# Mutating a nanobody against a Bacteroidales PqqD family protein

The starting design was a 116-residue nanobody, modelled with all three complementarity-determining regions (CDRs) against a largely helical face of its target, a PqqD family protein from Bacteroidales. All structures and binding outcomes described here were computed, not measured.

Target sequence: MRIRKGFVLRKICGEWVIEGEGLEQIDFNKLVILNTSAAYLWEQVEEKEFSVEQLADLLIKRYGIARELAVRDAASLCEQWVKVGLVE

Starting nanobody: QVQLVESGGGLVRTGGSLRLSCAASGSIFTIYIAKWYRQAPGLQREWIATIRRRRENEYASSVEGRFTGSRENEETVYLYLNNLEPEDTAVYYCEVDYLSDGKNYWGQGTQVTVSS

A model of the two together, with the target as the first chain:
Amino acid sequence: MRIRKGFVLRKICGEWVIEGEGLEQIDFNKLVILNTSAAYLWEQVEEKEFSVEQLADLLIKRYGIARELAVRDAASLCEQWVKVGLVE
Amino acid sequence: QVQLVESGGGLVRTGGSLRLSCAASGSIFTIYIAKWYRQAPGLQREWIATIRRRRENEYASSVEGRFTGSRENEETVYLYLNNLEPEDTAVYYCEVDYLSDGKNYWGQGTQVTVSS
């Protein structure tokens, strides 16, 4: 899977915010804010193909969390990103 | 549903100590980052500590050397408040990252009152 073109992550007033590129894609009713851990993953995989296992490996490396928990959390985050239309 | 609960507040004399707890409940919940804030009456909420995994914790200068954060397990973190002063009187809040939905969660807060 991959992040859809036209979405960028910015840090605004201490918040990680997903913005649409171009004025034609602006949808203020769908403002998406990421927590710090989710923003880290987004930055690591933007502009490339990724899998749930790759996200889990990033979590294990950065946070030292058990693989089973990392896979569960990464899979859930991906499901949320699909649901809100951020990924393929 | 994920719920976050702060506890361990109370009334203590100047120079005393308390241990605050921040615990998540519900489905399996993993705390990646926890932040502690406090709000005294009539003041803005103030960041005081960040508890991290695999990195040193960070503290506001107003509490550095007196407050210490730690992680008990995947779902619970502590904040140890030592050498408390009346100026530490506030409601203390915990905010945590819940990666499964990419959102932050806050508890209802726990009252700390420090008497002379």
């Amino acid at each position: 899977m991959r992040i859809r073109k036209g979405f960028v992550l910015r840090k605004i007033c201490g918040e990680w915010v997903i913005e649409g590129e171009g004025l034609e894609q602006i949808d203020f009713n769908k403002l998406v804010i990421l927590n710090t851990s989710a923003a880290y993953l987004w930055e690591q995989v933007e502009e490339k193909e990724f899998s749930v296992e790759q996200l889990a490996d990033l979590l294990i490396k950065r946070y030292g969390i058990a693989r089973e928990l990392a896979v569960r959390d990464a899979a859930s985050l991906c499901e949320q990103w699909v649901k809100v239309g951020l990924v393929e | 549903q994920v719920q976050l609960v702060e506890s361990g507040g109370g009334l203590v004399r100047t120079g005393g100590s308390l241990r605050l707890s921040c615990a998540a409940s519900g489905s399996i919940f993993t705390i990646y980052i926890a932040k502690w804030y406090r709000q005294a009456p009539g003041l803005q909420r103030e960041w005081i500590a960040t508890i991290r995994r695999r990195r040193e914790n960070e503290y506001a200068s107003s509490v550095e050397g007196r407050f210490t954060g730690s992680r008990e397990n995947e779902e619970t973190v502590y904040l140890y408040l030592n050498n408390l002063e009346p100026e530490d009187t506030a409601v203390y809040y915990c905010e945590v990252d819940y990666l499964s939905d990419g959102k932050n969660y806050w508890g209802q807060g726990t009252q700390v009152t420090v008497s002379s």

Residues are numbered sequentially along each chain, not by an antibody scheme. CDR3 lay across target N35–A38 and D73–L77, making both side-chain and backbone contacts. CDR1 reached target R72, D73 and a hydrophobic patch around Y63, while CDR2 met the stretch from I60 to G64. In each round, a script mutated the best design so far, here called the working design.

## 1. L99→Q

In CDR3, L99 nestled among target S37, A38, L41, L59, D73 and L77. One would expect the glutamine variant to bind far more weakly than the starting design. No reliable binding mode emerged, probably because an amide is costly to bury among mostly nonpolar neighbours.

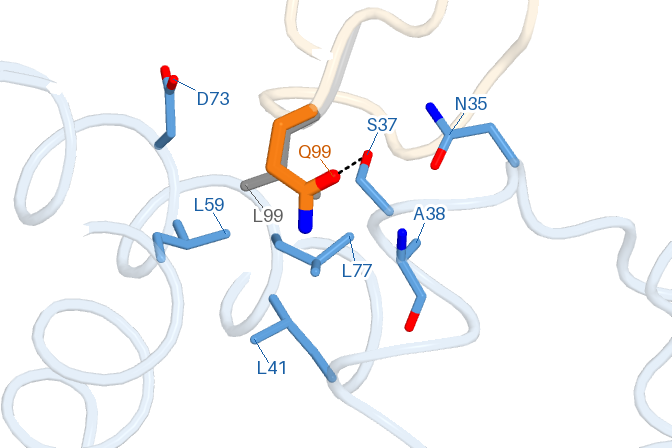
L99→Q, with the old side chain gray, the new one orange and target residues, including L41, L59 and L77, blue. In every panel, a dashed line is a polar contact in that particular model; the discussion ignores those that don't recur across predictions.

## 2. L99→S

The same leucine, in its pocket beside target L59, next became serine. In predicted binding, this was a large step backward. The nanobody could not be placed with confidence; a small, polar side chain presumably left the pocket unfilled.

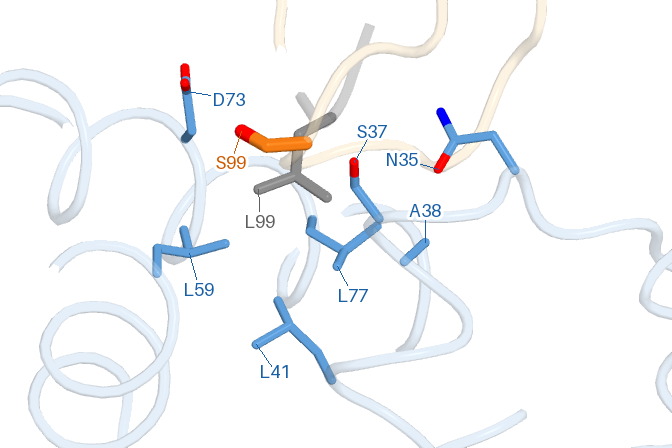
L99→S, laid onto the earlier pose, near target L41, L59 and L77.

## 3. L99→I and N104→S

The pocket leucine changed along with N104, which only grazed target N35. Modelled against the target, the variant showed a gain in affinity, and it became the working design. I99 kept leucine's partners and S104 stayed peripheral, although hydrogen bonds from binder I28 to target R72 and binder D97 to target S37 disappeared. The contacts did not explain the gain, and neither mutation could be credited alone.

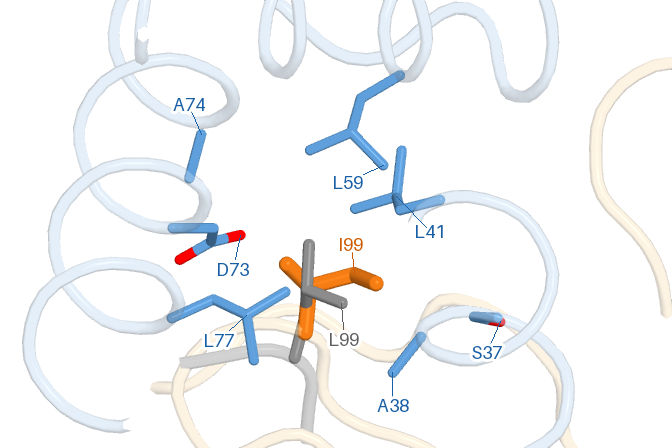
L99→I among target A38, L41, L59, D73 and L77.

## 4. Y32→H

In CDR1, Y32 lay against target L59, Y63, I65 and D73, and hydrogen-bonded to D73. Predicted affinity after the mutation was sharply reduced. No dependable complex was found, suggesting that the smaller, more polar ring could not both cover the patch and reach the aspartate.

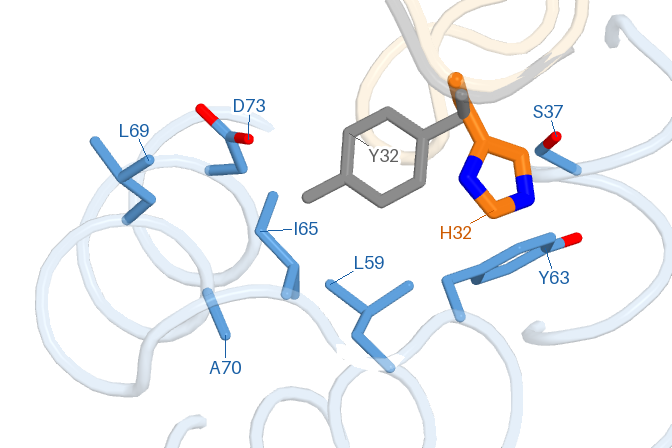
Y32→H, laid onto the earlier pose, near target L59, Y63, I65 and D73.

## 5. I28→Q, Y98→R and K103→I

Binder I28 brushed target R72, while Y98 and K103 bonded to target N35 through their backbones. The predictions pointed to a gain for binding, and all three mutations were carried forward. Q28 now rested against target R72, both backbone bonds persisted, and binder D97 regained its bonds to target S37, though binder R54 and I99 lost some packing. The added contacts may have helped, but no single mutation was isolated.

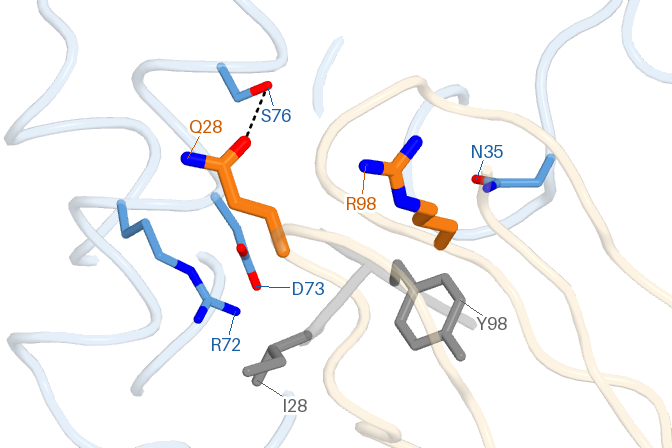
I28→Q and Y98→R near target R72 and N35, with the old binder laid onto the new pose.

## 6. S100→H

Binder S100 touched target D73, and its backbone bonded to target S76 and L77. The histidine variant would be expected to bind much more weakly than the working design. H100 engaged S76 but lost the D73 contact and the backbone bond to L77. Its bulk may have displaced the loop, at a cost that new contacts elsewhere did not repay.

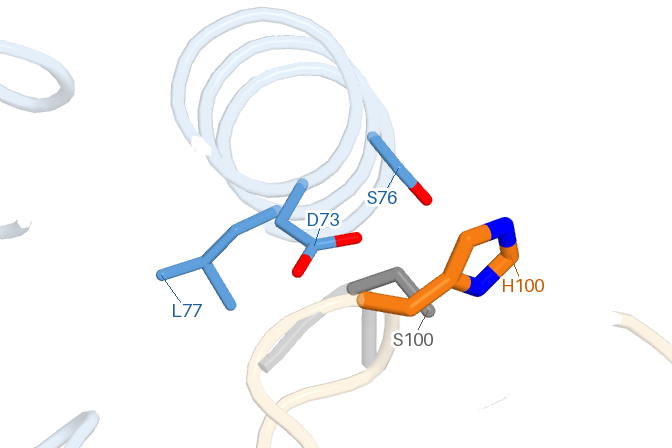
S100→H beside target D73, S76 and L77.

## 7. I99→L and S100→A

Binder I99 contacted target L59 and D73, with S100 also leaning on D73. For computed binding, the pair was a major setback. L99 recovered its broad packing and A100 kept the backbone bonds, but A100 did not touch D73, and binder R55 approached the like-charged target R62. Losing the serine hydroxyl may have mattered, although the two mutations could not be disentangled.

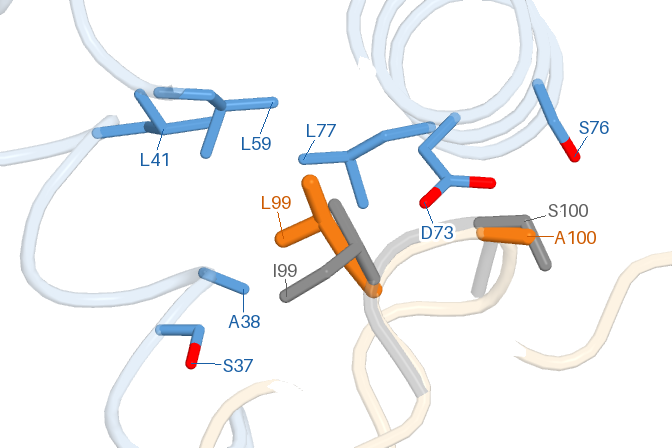
I99→L and S100→A among target L59, D73, S76 and L77.

## 8. R54→N

In CDR2, R54 rested on target G64. Assessed against the target, the variant gained predicted affinity and became the working design. N54 only skimmed target Y63 and G64, so no new contact accounted for this. Removing a positive charge near target K61 and R62 may have eased repulsion.

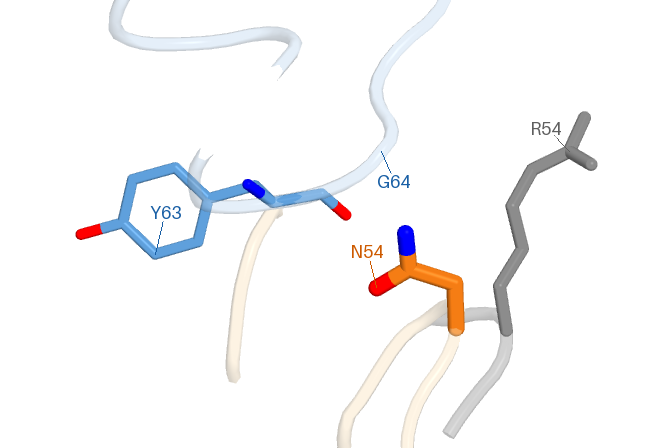
R54→N beside target Y63 and G64.

## 9. F29→L and G102→Y

Binder F29 scarcely reached target R72, whereas G102 made backbone hydrogen bonds to target N35. Modelled affinity fell steeply, and the complex had no well-defined arrangement. A ring in place of glycine could have obstructed the close backbone approach, though F29→L may also have contributed.

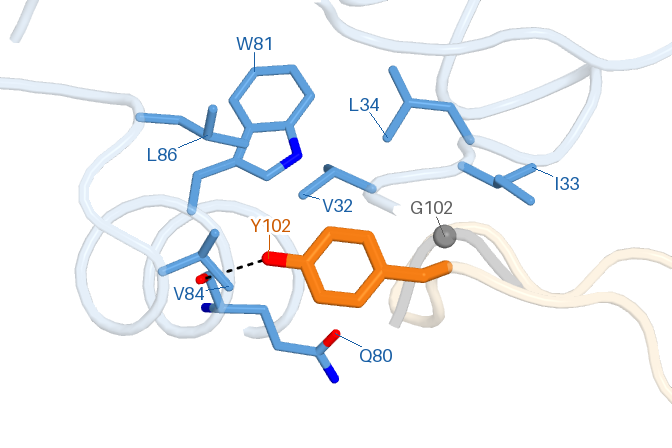
G102→Y near target L34, Q80, W81 and V84.

## 10. N54→H, D97→H and I99→F

Binder N54 skirted target Y63 and G64, D97 bonded to target T36 and S37, and I99 touched target L59 and D73. On the computed evidence, this was a heavy loss for binding. No trustworthy pose remained; removal of the carboxylate and crowding of the pocket were both plausible causes.

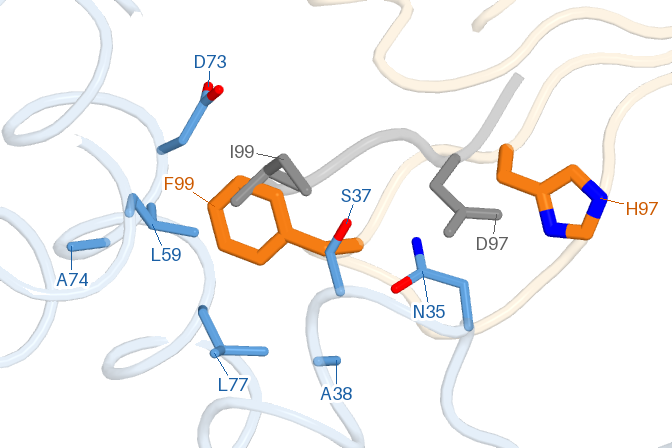
I99→F and D97→H near target N35, S37, L59 and D73.

## 11. R98→A and I99→T

Binder R98 held target N35 through its backbone, and I99 lay against target L59 and D73. One would expect this variant to bind far less tightly than the working design. A98 kept the backbone bond. T99 still touched L59 and hydrogen-bonded to target S37, while binder D97 lost its hold on that serine. The new hydroxyl may have competed with D97 while making the pocket contact less hydrophobic, but it was not tested alone.

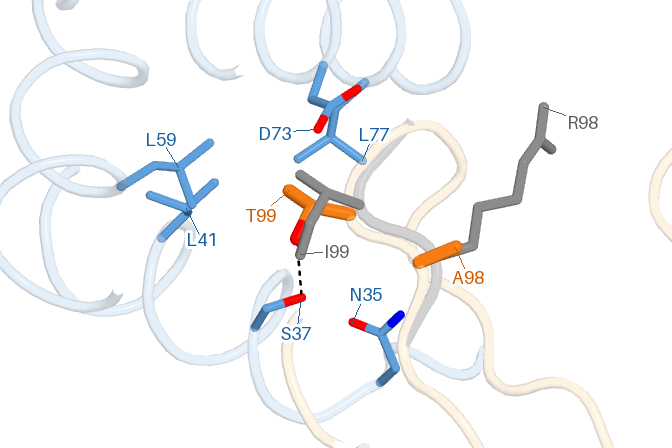
I99→T and R98→A near target N35, S37 and L59.

## 12. F29→Q and I103→H

Binder F29 lay at the edge of target R72, and the I103 backbone bonded to target N35. In predicted binding, the pair was a long step backward. Q29 made no stable contact, while H103 added a bond to the backbone of target I33. CDR2 gained hydrogen bonds, but binder R55 neared target R62 and binder S100 left target D73. Possibly F29 had supported the shape of CDR1; the contacts gave no clear answer.

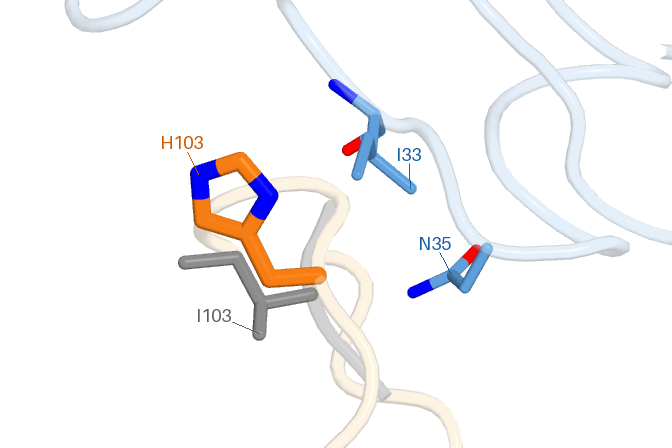
I103→H beside target I33 and N35.

## 13. T30→R

In CDR1, T30 hydrogen-bonded to target R72. Modelled against the target, the arginine variant showed a large loss in affinity. R30 formed a salt bridge with target D73 and lay against L69, but the R72 bond vanished, and binder Q28, E74 and S100 all lost packing. The long side chain apparently disturbed more than its salt bridge was worth.

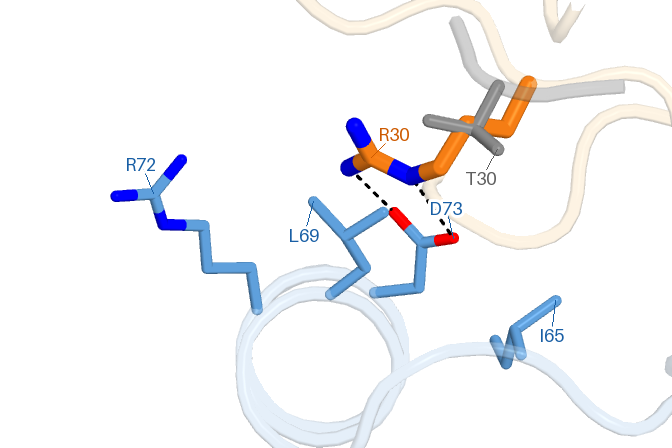
T30→R among target I65, L69, R72 and D73.

## 14. D97→W

Binder D97 touched target N35 and hydrogen-bonded to the backbone of T36 and S37 and to the S37 side chain. Expected affinity after the mutation was greatly reduced, and no convincing complex formed. Aspartate probably capped exposed backbone amides at the start of the target helix, which tryptophan cannot do.

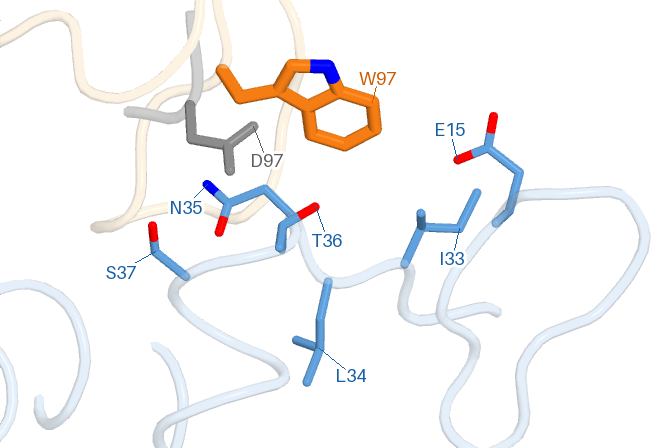
D97→W near target N35, T36 and S37.

## 15. T30→W, D101→I and I103→L

Binder T30 bonded to target R72, D101 lightly touched target L77 and Q80, and the I103 backbone bonded to target N35. The predictions indicated a severe loss for binding. The nanobody's placement became uncertain, so the cause was unclear, although bulk at position 30 would echo round 13.

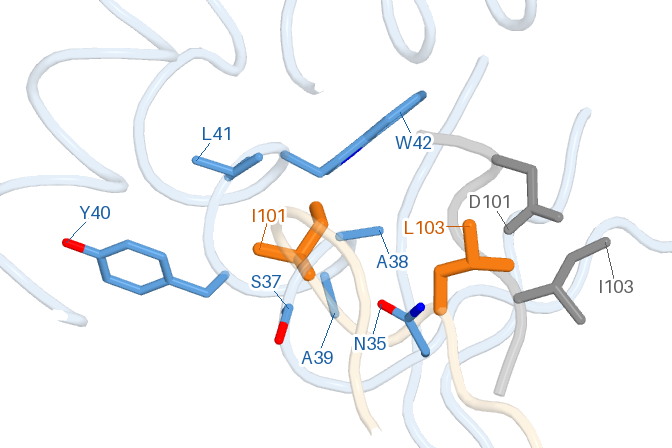
D101→I and I103→L, laid onto the earlier pose, with target N35, A38 and L41.

## 16. Y32→S, R98→L and G102→A

Binder Y32 covered the patch around target Y63, while the R98 and G102 backbones held target N35. Much weaker binding would be expected of this variant. It had no reliable pose. Losing the tyrosine may have sufficed, as in round 4, though the other mutations could have contributed.

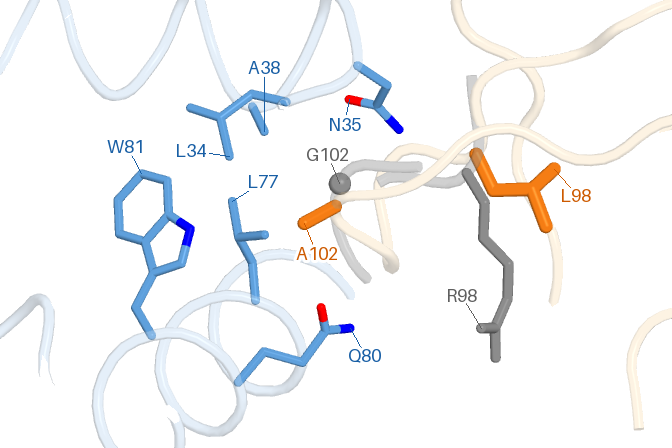
G102→A and R98→L near target N35, L77 and W81.

## 17. R53→G and G102→L

Binder R53 lay across target Y63 and I65, and G102 paired with the backbone of target N35. In modelled binding, this was a large retreat from the working design. No settled arrangement emerged, perhaps through lost CDR2 packing, crowding at position 102, or both.

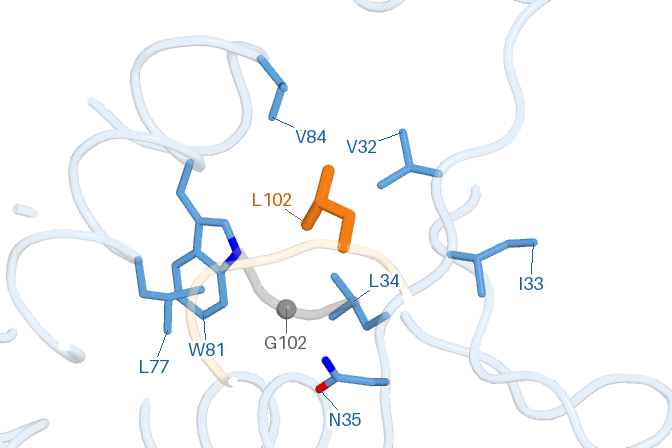
G102→L near target L34, N35, L77 and W81.

## 18. T30→L, D97→F and S104→F

Binder T30 bonded to target R72 and D97 to target T36 and S37, while S104 grazed target N35. Evaluated against the target, the variant lost much of its predicted affinity and could not be positioned reliably. The nonpolar replacements could not supply those side-chain hydrogen bonds, a likely part of the explanation.

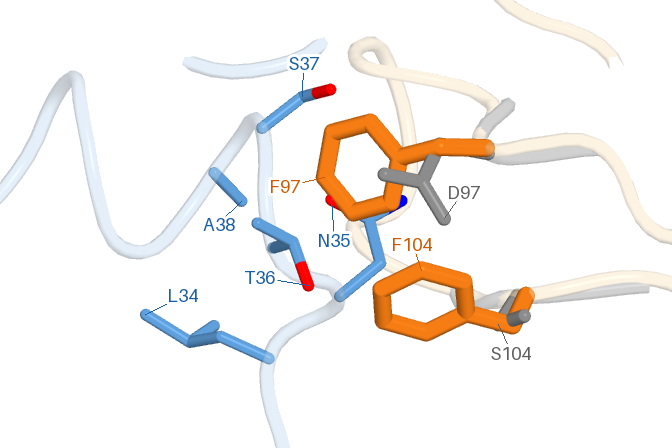
D97→F and S104→F, laid onto the earlier pose, near target N35, T36 and S37.

## 19. T30→D and N54→W

Binder T30, the partner of target R72, changed along with N54, on the fringe of target Y63 and G64. Computed affinity dropped sharply, leaving no credible binding mode. Aspartate might have been repelled by target D73 despite the nearby arginine, or tryptophan might have crowded CDR2.

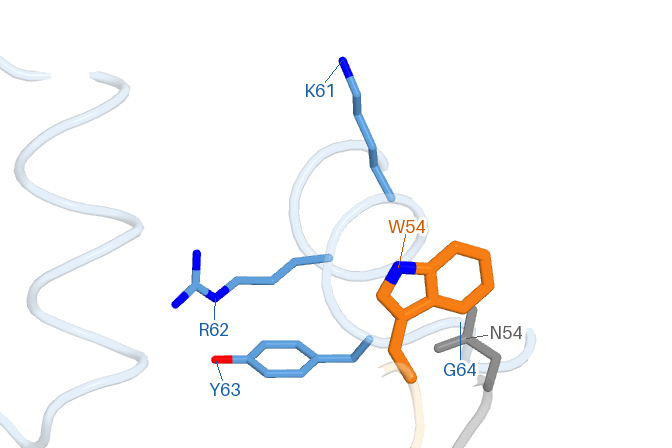
N54→W near target K61, R62, Y63 and G64.

## The final design and what the target favored

The best design was that of round 8, carrying I28→Q, R54→N, Y98→R, L99→I, K103→I and N104→S. It was predicted to bind far better than the starting design, with a confidently modelled interface.

Final nanobody: QVQLVESGGGLVRTGGSLRLSCAASGSQFTIYIAKWYRQAPGLQREWIATIRRNRENEYASSVEGRFTGSRENEETVYLYLNNLEPEDTAVYYCEVDRISDGISYWGQGTQVTVSS

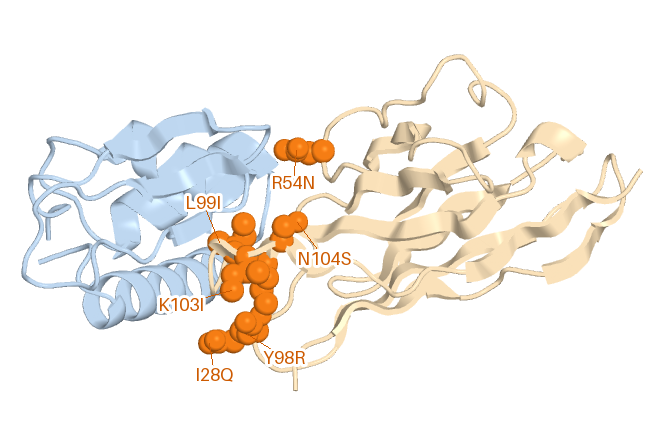
The final complex, with the target pale blue, the binder pale orange and side chains that differ from the start as orange spheres.

The predictions favored an interface built on CDR3 and CDR1. In CDR3, that meant aspartate at 97 to meet target T36 and S37, a medium-sized aliphatic residue such as isoleucine at 99, and serine at 100. The backbones of 98, 102 and 103 held target N35; glycine appeared preferable at 102, though it was never mutated alone. In CDR1, the predictions favored tyrosine at 32, joining hydrophobic packing with a bond to target D73, and a compact threonine at 30 beside target R72. In CDR2, R53 covered target Y63 and I65, and neutral asparagine was preferred to arginine at 54.

Positions 28, 98, 103 and 104, which were peripheral or bound through the backbone, accepted some change. The predictions disfavored polar residues at 99, bulk at 30 or 100, and replacement of Y32 or D97. They also disfavored a new hydrogen bond or salt bridge when it came at the expense of these central contacts.